The target is a putative translation initiation inhibitor of the YjgF family from Saliniramus.

Target sequence: MRRFITTTQSPEAEFGFARAVIQDPFVFLSCVYGYDPESMTMPEDVTQQTCNCWDSIAATLQGAESALEEIVKARICVTDPAYGEPVLDACARRMAEILPASTLMVVSGLMRPEMKVGIEVTAMWSLAREW

Starting nanobody binder, numbered sequentially along its chain: QVQLVETGGGLVQAGGSLRLSCAASGNSISNMRLGWFRQAPGKQRELVAAISSLGDTYYADSVKGRFTISRDNTKGSVYLQMNSLKPEDTAVYYCAAKAFYEDGSTETYWGRGTQVTVSS

A model of the two together, with the target as the first chain:
């Protein structure tokens, strides 16, 4: 059975997409951006945007009865090649023991000029023996 | 903190049935993934069955069609109905609960185990 996670943010409902789609054994997350979850402001520093992305991903996964360790695929978009290394460094702190299949790509832009990074992940319900 | 206590183990003849129960105390397990593991002497512990907080289930291939996992969130319990038991099902059976935290981490609580012995 397919299930959906939505947030109180209006863009998902307005544009016809969910925060996440749960289709056993997978959890598909829509791309997240680096907004501070409390103030909804975008920090200037790309590393802070990246940390905010991962915090949002972690919280969404909790709602899907999943965790960072269950991520199998990550797609990372940055808007400038200069952001590549600092974003990869920040992502490595969250992905080091997970080892998902990862792609980083440089894109011409995201929906707003202050957005420097976007992260999309897919998780898989883990039946690993190392609960 | 969650404490898990298994009951219902024992000696049974091949082809028989047993029902394992696991009672939780402490924090609620209603939002946790619950499971049964087993460990036979000289073998690695293996996942036997799991059930999500939403009722999705997993079974190891060796027990499919014979074992049924269920949960009662009101009582804070998880169960394993074991039918058509075989000597190779002989093991210590452990209840487990996996919590999922907002920071993306997990924690697993384990029971002490209950012995199941299937005689031929």
């Amino acid at each position: 059975m397919r299930r959906f996670i939505t947030t109180t943010q209006s863009p998902e409902a307005e544009f016809g997409f969910a925060r996440a789609v749960i289709q056993d054994p997978f959890v598909f997350l829509s791309c997240v951006y680096g907004y501070d979850p409390e103030s909804m402001t975008m920090p200037e520093d790309v590393t802070q945007q990246t940390c905010n992305c991962w915090d949002s991903i972690a919280a969404t996964l909790q709602g899907a009865e999943s965790a960072l360790e269950e991520i199998v695929k990550a797609r990372i978009c940055v808007t400038d090649p200069a952001y590549g290394e600092p974003v990869l460094d920040a992502c490595a702190r969250r992905m080091a023991e997970i080892l998902p299949a990862s792609t980083l790509m440089v894109v011409s832009g995201l929906m707003r000029p202050e957005m420097k990074v976007g992260i999309e992940v897919t998780a898989m319900w883990s039946l690993a023996r190392e609960w | 903190q969650v404490q898990l206590v298994e009951t219902g183990g024992g000696l049974v003849q091949a082809g028989g049935s047993l029902r394992l129960s696991c009672a939780a105390s402490g924090n609620s397990i209603s939002n946790m993934r619950l499971g049964w593991f087993r460990q036979a002497p000289g073998k690695q512990r293996e996942l036997v069955a799991a059930i999500s907080s939403l009722g999705d289930t997993y079974y190891a291939d060796s027990v499919k069609g014979r074992f049924t996992i269920s949960r009662d969130n009101t009582k804070g319990s998880v169960y394993l109905q074991m039918n058509s038991l075989k000597p190779e099902d002989t093991a210590v059976y452990y209840c487990a609960a996996k919590a999922f935290y907002e920071d993306g981490s997990t924690e697993t609580y384990w029971g002490r185990g209950t012995q199941v012995t299937v005689s031929s």

All structures and binding outcomes described here are computed, not measured.

The first trial combines R33K in CDR1 with F100I in CDR3, and comes out far behind the starting design in the prediction. Binder Arg33 forms a salt bridge with target Glu70, hydrogen-bonds to the backbone of Glu65 and Ser126, and lies against Trp125 and Trp131. Binder Phe100 covers target Glu65, Ser66 and Ala67. The variant cannot be placed reliably on the target. Lysine keeps the charge but lacks arginine's broad hydrogen-bonding group, and isoleucine lacks a flat ring, so either loss could be responsible. The starting design remains the incumbent.

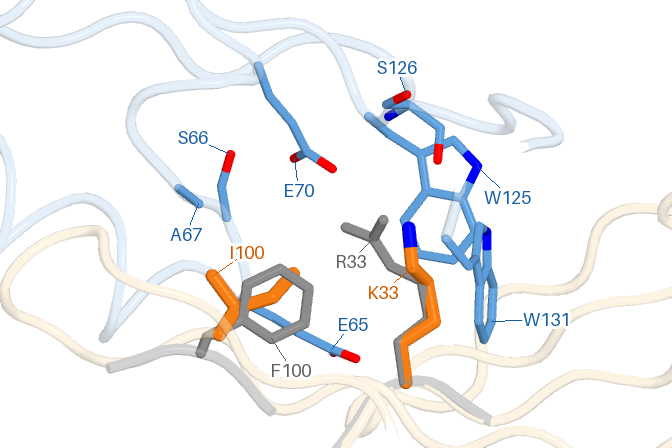
R33K and F100I are overlaid on the earlier pose near target Glu65, Glu70, Trp125 and Trp131, with old side chains gray, new ones orange and target residues blue. Dashes in these pictures mark polar contacts in a single prediction; the text counts only contacts that most of the models share.

With S52N in CDR2, the second trial is predicted to bind about as well as the incumbent. Binder Ser52 rests against target Trp125, whereas asparagine only grazes that ring, Arg3 and Glu65. The larger amide seems tolerated without finding a firm partner, and serine stays.

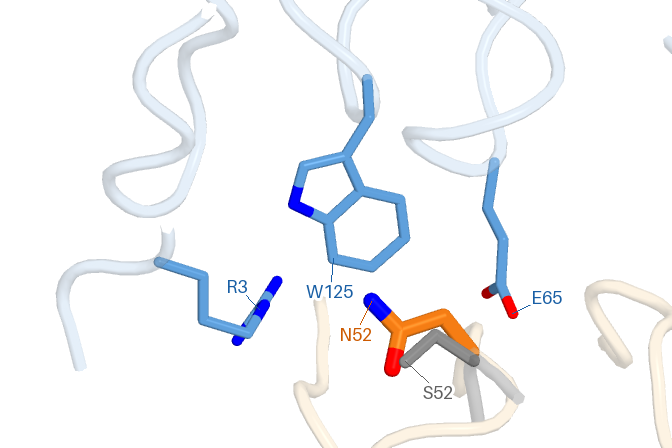
S52N is shown with target Arg3, Glu65 and Trp125.

The third trial, K98R with G104R in CDR3, is expected to give a much weaker binder. In the incumbent, Lys98 pairs with target Glu69 and lies along Trp131, while binder Gly104 makes a backbone-to-backbone hydrogen bond with target Leu68. The variant has no dependable binding arrangement. A bond between backbones brings the chains close and may leave no room for arginine, although the two substitutions cannot be judged separately.

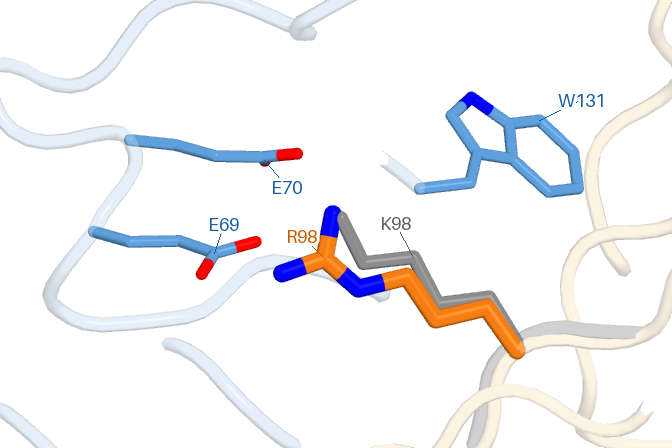
K98R is overlaid on the earlier pose beside target Glu69, Glu70 and Trp131.

In the fourth trial, D56F in CDR2 comes out behind in the prediction. Binder Asp56 gives up its salt bridge with target Arg3, and the phenylalanine meets target Pro25, Phe26 and Met124 as the nanobody shifts. Binder Arg33 trades target Glu70 for Asp24, and both it and binder Ser53 lose a hydrogen bond to target Glu65. In this setting, the ring appears to find nonpolar contacts at the expense of the existing polar network.

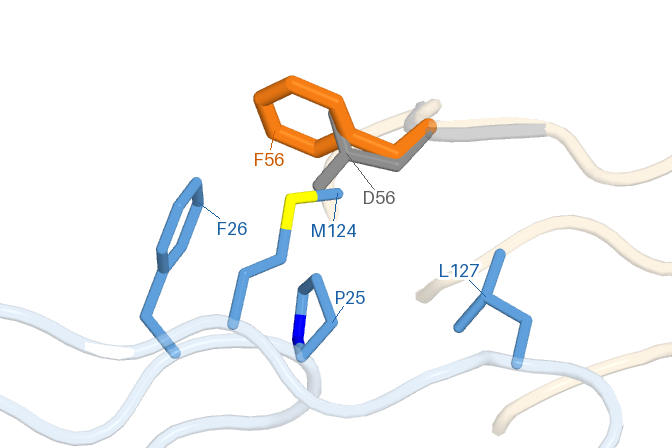
D56F is shown near target Pro25, Phe26 and Met124, with the old binder overlaid on the new pose.

The fifth trial makes I51F and Y58G in CDR2, and a weaker binder is expected. Binder position 51 has no lasting target contact with either side chain. Binder Tyr58 leans on target Leu127, which glycine scarcely reaches. Lost nonpolar contact is a plausible cause, though the added bulk at 51 could also disturb the nanobody itself.

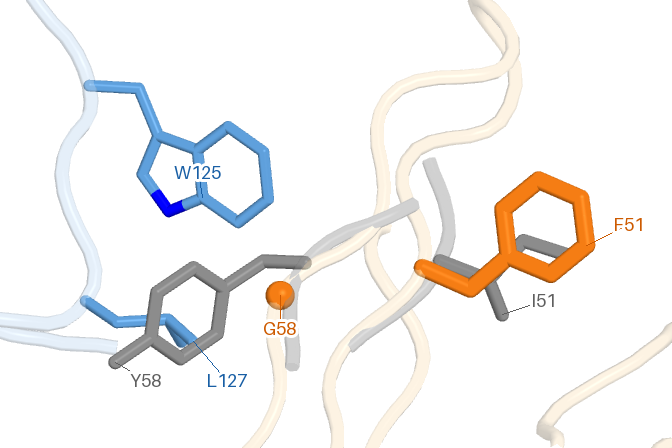
Y58G and I51F are shown with target Trp125 and Leu127.

D56G and the CDR3 substitution Y101I leave the sixth trial behind in the prediction. Glycine removes the salt bridge to target Arg3 and offers only a glancing contact with Asp24. Binder position 101 stays at the fringe, near target Gln62. New contacts from binder Leu54 to target Ala64 and from binder Glu102 to target Gln62 apparently do not compensate.

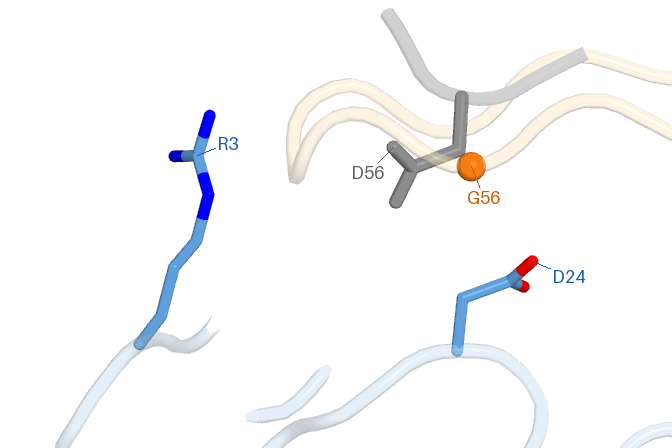
D56G is shown with target Arg3 and Asp24.

The seventh trial tests G104Q alone, and it falls far behind in the prediction. The incumbent's Gly104 bonds to the backbone of target Leu68, but the glutamine variant settles into no trustworthy complex. Here the effect belongs to one position. Glycine probably allows a close approach, or a loop conformation, that a side chain obstructs.

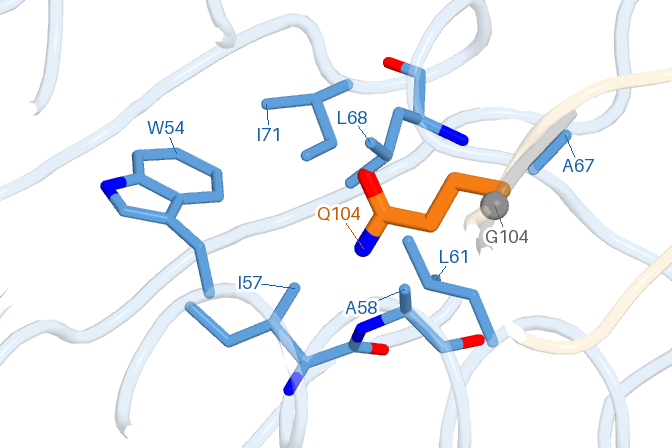
G104Q is overlaid on the earlier pose among target residues including Ala58, Leu61, Ala67 and Leu68.

In the eighth trial, L54Y in CDR2 is expected to make a stronger binder. Leucine contacts target Arg3, and tyrosine keeps that contact while adding a hydrogen bond to the backbone of target Gly63. An aromatic ring can lie against arginine while its hydroxyl reaches a polar partner, which may suit this patch better than a purely aliphatic group. The L54Y design becomes the incumbent.

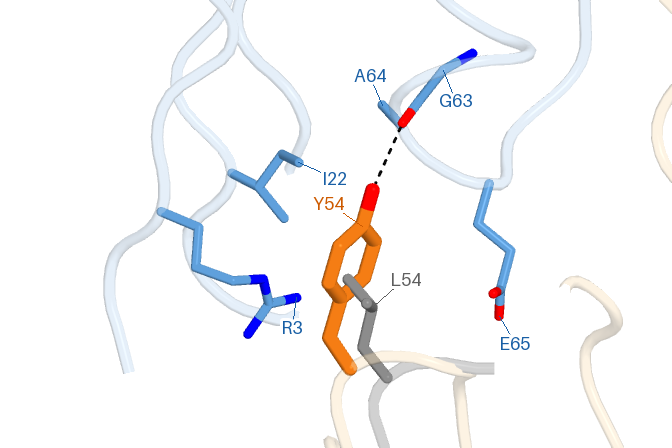
L54Y is shown with target Arg3, Ile22, Gly63, Ala64 and Glu65.

The ninth trial joins T57D in CDR2 to F100N and comes out far behind in the prediction. Binder Thr57 only brushes target Asp24, whereas binder Phe100 spreads over the target loop from Glu65 to Ala67. The variant's placement is too uncertain to assign new contacts. Loss of the ring would fit the first trial too, but a negative charge near Asp24 may also contribute.

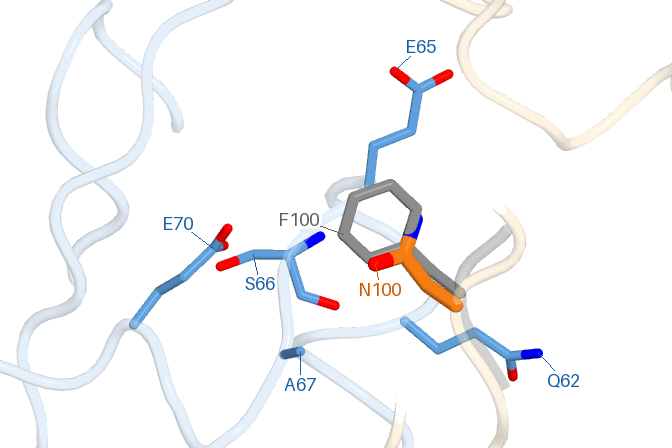
F100N is shown with target Gln62, Glu65, Ser66, Ala67 and Glu70.

Y58L and Y101K bring the tenth trial out ahead in the prediction. Where binder Tyr58 meets target Leu127, leucine fits against Trp125 and Ser126 as well. Binder Lys101, like the tyrosine before it, hardly reaches target Ala58 and Gln62, and binder Tyr54 loses its bond to target Gly63. The broader fit of leucine is a plausible explanation, but its effect is not isolated. Both substitutions pass into the incumbent.

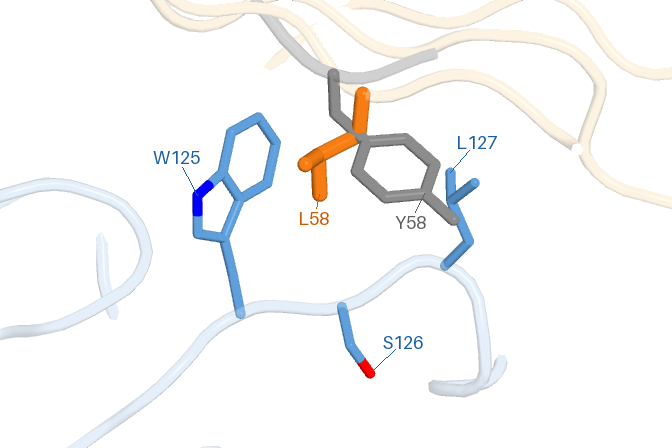
Y58L is shown with target Trp125, Ser126 and Leu127.

The eleventh trial, D56K, is expected to yield a weaker binder. Binder Asp56 now has mixed surroundings, pairing with target Arg3 while lying against the like-charged Asp24. Lysine contacts target Trp125 instead and forms no salt bridge with Asp24. Reversing the charge seems to give up an attraction for too little in return, even though binder Tyr54 gains contact with target Asp24 and binder Lys98 bonds to the backbone of target Trp131.

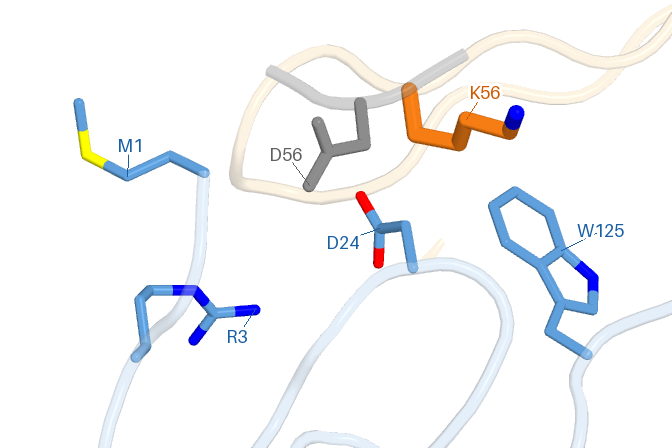
D56K is shown with target Met1, Arg3, Asp24 and Trp125.

In the twelfth trial, D56I with the reversion L58Y falls far behind in the prediction. Binder Ile56 touches target Asp24 and Trp125 but cannot pair with Arg3. Binder Tyr58 retains target Trp125 and Leu127 and loses Ser126. The two losses may add up, although these modest changes do not fully explain so large a drop.

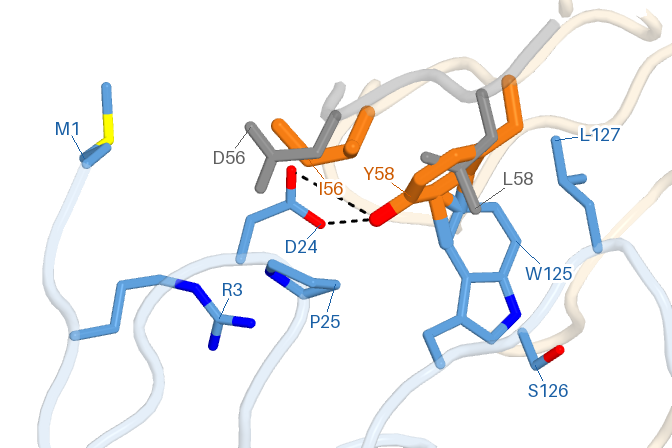
D56I and L58Y are shown near target Arg3, Asp24, Trp125, Ser126 and Leu127.

The thirteenth trial combines S52N and D56F, and a stronger binder is expected. Binder Asn52 keeps serine's contact with target Trp125. Binder Phe56 gives up the salt bridge to target Arg3, but removes the like charge beside Asp24 and lies against Asp24, Pro25 and Trp125. Elsewhere, binder Arg33 bonds to the backbone of target Trp131, framework Leu47 reaches the same tryptophan, and binder Tyr54 meets target Asp24. Both substitutions join the incumbent.

Tried singly on the starting design, S52N is level and D56F is behind in the prediction. The ring's value therefore appears to depend on its neighbors, perhaps because Asn52, Tyr54 or Leu58 helps seat it without displacing the nanobody. The trials do not show which matters.

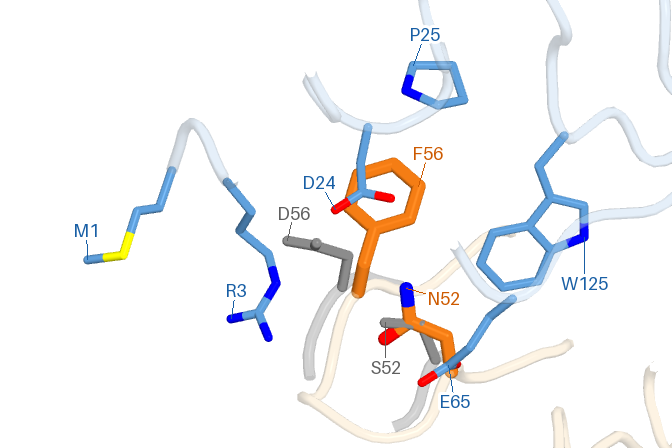
D56F and S52N are shown near target Arg3, Asp24, Pro25 and Trp125.

Y59F in CDR2 and G104E put the fourteenth trial far behind in the prediction. Binder Tyr59 has only marginal contact with target Leu127, while binder Gly104 holds the backbone bond to target Leu68. No convincing complex emerges for the variant. Given the result for G104Q, glutamate is the likelier cause, though the lost hydroxyl at 59 is not tested alone.

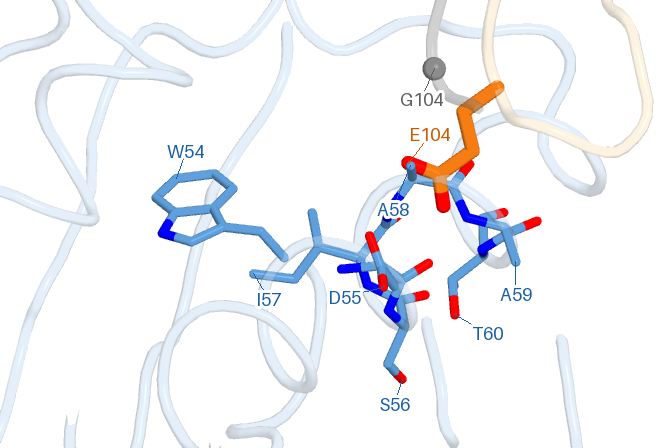
G104E is overlaid on the earlier pose beside the target stretch from Trp54 to Thr60.

The fifteenth trial makes F56I and L58Y, and is expected to produce a weaker binder. Isoleucine keeps target Asp24 and Trp125 but misses Pro25. Tyrosine meets target Leu127 and Ala128, leaving Trp125 and Ser126. Binder Arg33 and Ala50 also lose contact with target Trp125, although binder Tyr54 gains it. Together the substitutions seem to loosen the fit around this tryptophan.

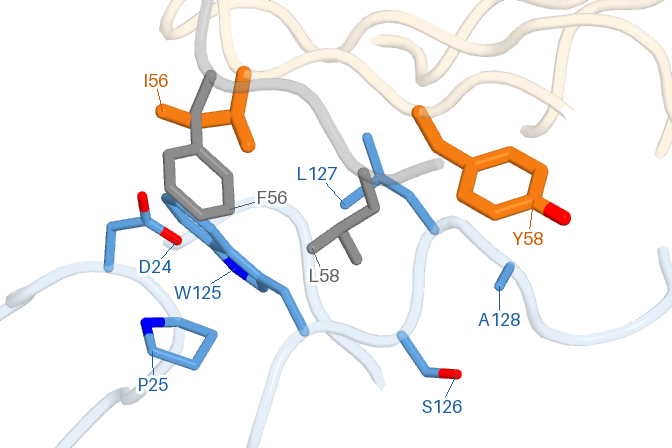
F56I and L58Y are shown with target Asp24, Pro25 and the stretch from Trp125 to Ala128.

In the sixteenth trial, N31D in CDR1 with G104A comes out far behind in the prediction. Binder Ala104 preserves the backbone bond to target Leu68 and adds contacts with Ala58 and Ala67, while binder Phe100 no longer rests against target Gln62. Binder position 31 skims target Glu65 before and after. The contacts do not account for the size of the drop. Even a methyl group may strain the fit at 104, or Glu65 may repel the new aspartate.

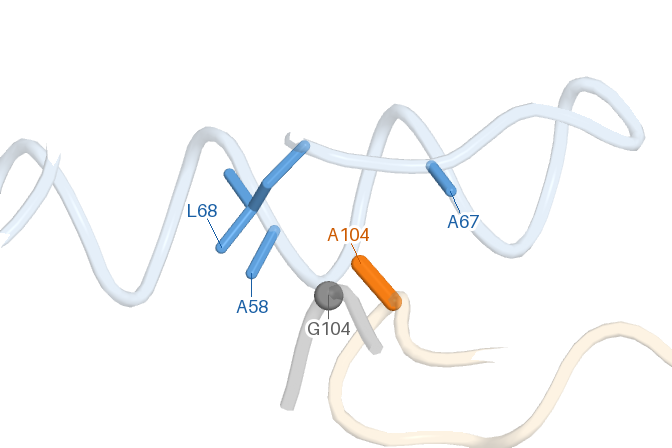
G104A is shown with target Ala58, Ala67 and Leu68.

The seventeenth trial, D103N with T106Y in CDR3, comes out about level in the prediction. Binder position 103 remains peripheral. Binder Tyr106 lies against target Glu69 and hydrogen-bonds to it, where threonine hardly reaches, but binder Lys98 loses its salbridge to that glutamate. One interaction seems to replace another, and the incumbent stays.

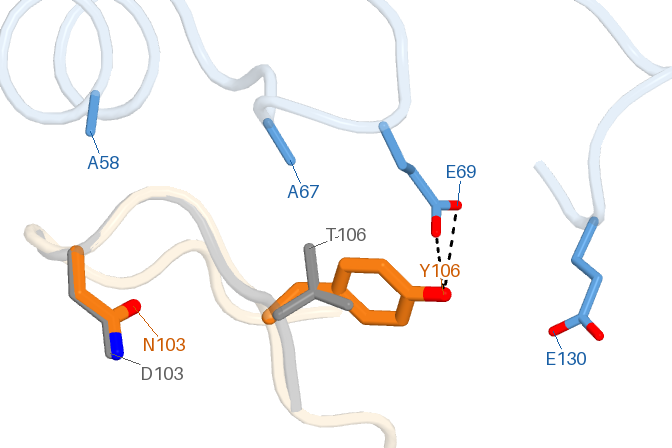
T106Y and D103N are shown with target Ala58, Ala67, Glu69 and Glu130.

The best design overall comes from the thirteenth trial. It carries S52N, L54Y, D56F, Y58L and Y101K, has a confidently modelled interface, and is expected to be a much stronger binder than the starting nanobody.

Final sequence: QVQLVETGGGLVQAGGSLRLSCAASGNSISNMRLGWFRQAPGKQRELVAAINSYGFTLYADSVKGRFTISRDNTKGSVYLQMNSLKPEDTAVYYCAAKAFKEDGSTETYWGRGTQVTVSS

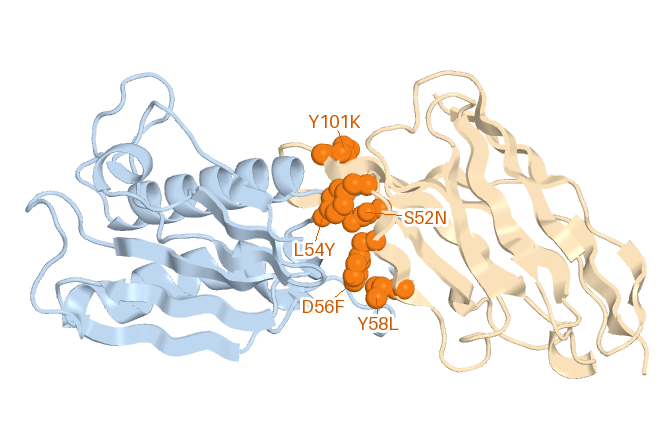
The whole final complex is shown with the target pale blue, the binder pale orange and the side chains that differ from the start as orange spheres.

Against this target, the predictions favor a binder that surrounds Trp125, Leu127 and Trp131 with nonpolar surface. Binder Phe37, Leu47, Ala50 and Ala96 gather around target Trp131. In CDR2, the preferred combination has tyrosine at 54 against target Arg3 and hydrogen-bonded to Asp24, phenylalanine at 56 over target Asp24, Pro25 and Trp125, and leucine at 58 along target Trp125 to Leu127, with a small polar residue, here asparagine, at 52. These are best treated as a set, since Phe56 alone is disfavored in the starting design.

The predictions also favor keeping partners for the target's glutamates: binder Arg33 for Glu70, Lys98 for Glu69 and Ser53 for Glu65. In CDR3 they favor an aromatic ring at 100, though it is only replaced alongside other substitutions, and glycine at 104 against the backbone of target Leu68. Changes to avoid include lysine at 56, isoleucine at 56 paired with tyrosine at 58, and probably glycine at either position. The clearest is any side chain at 104, since every variant tried with one comes out far behind in the prediction.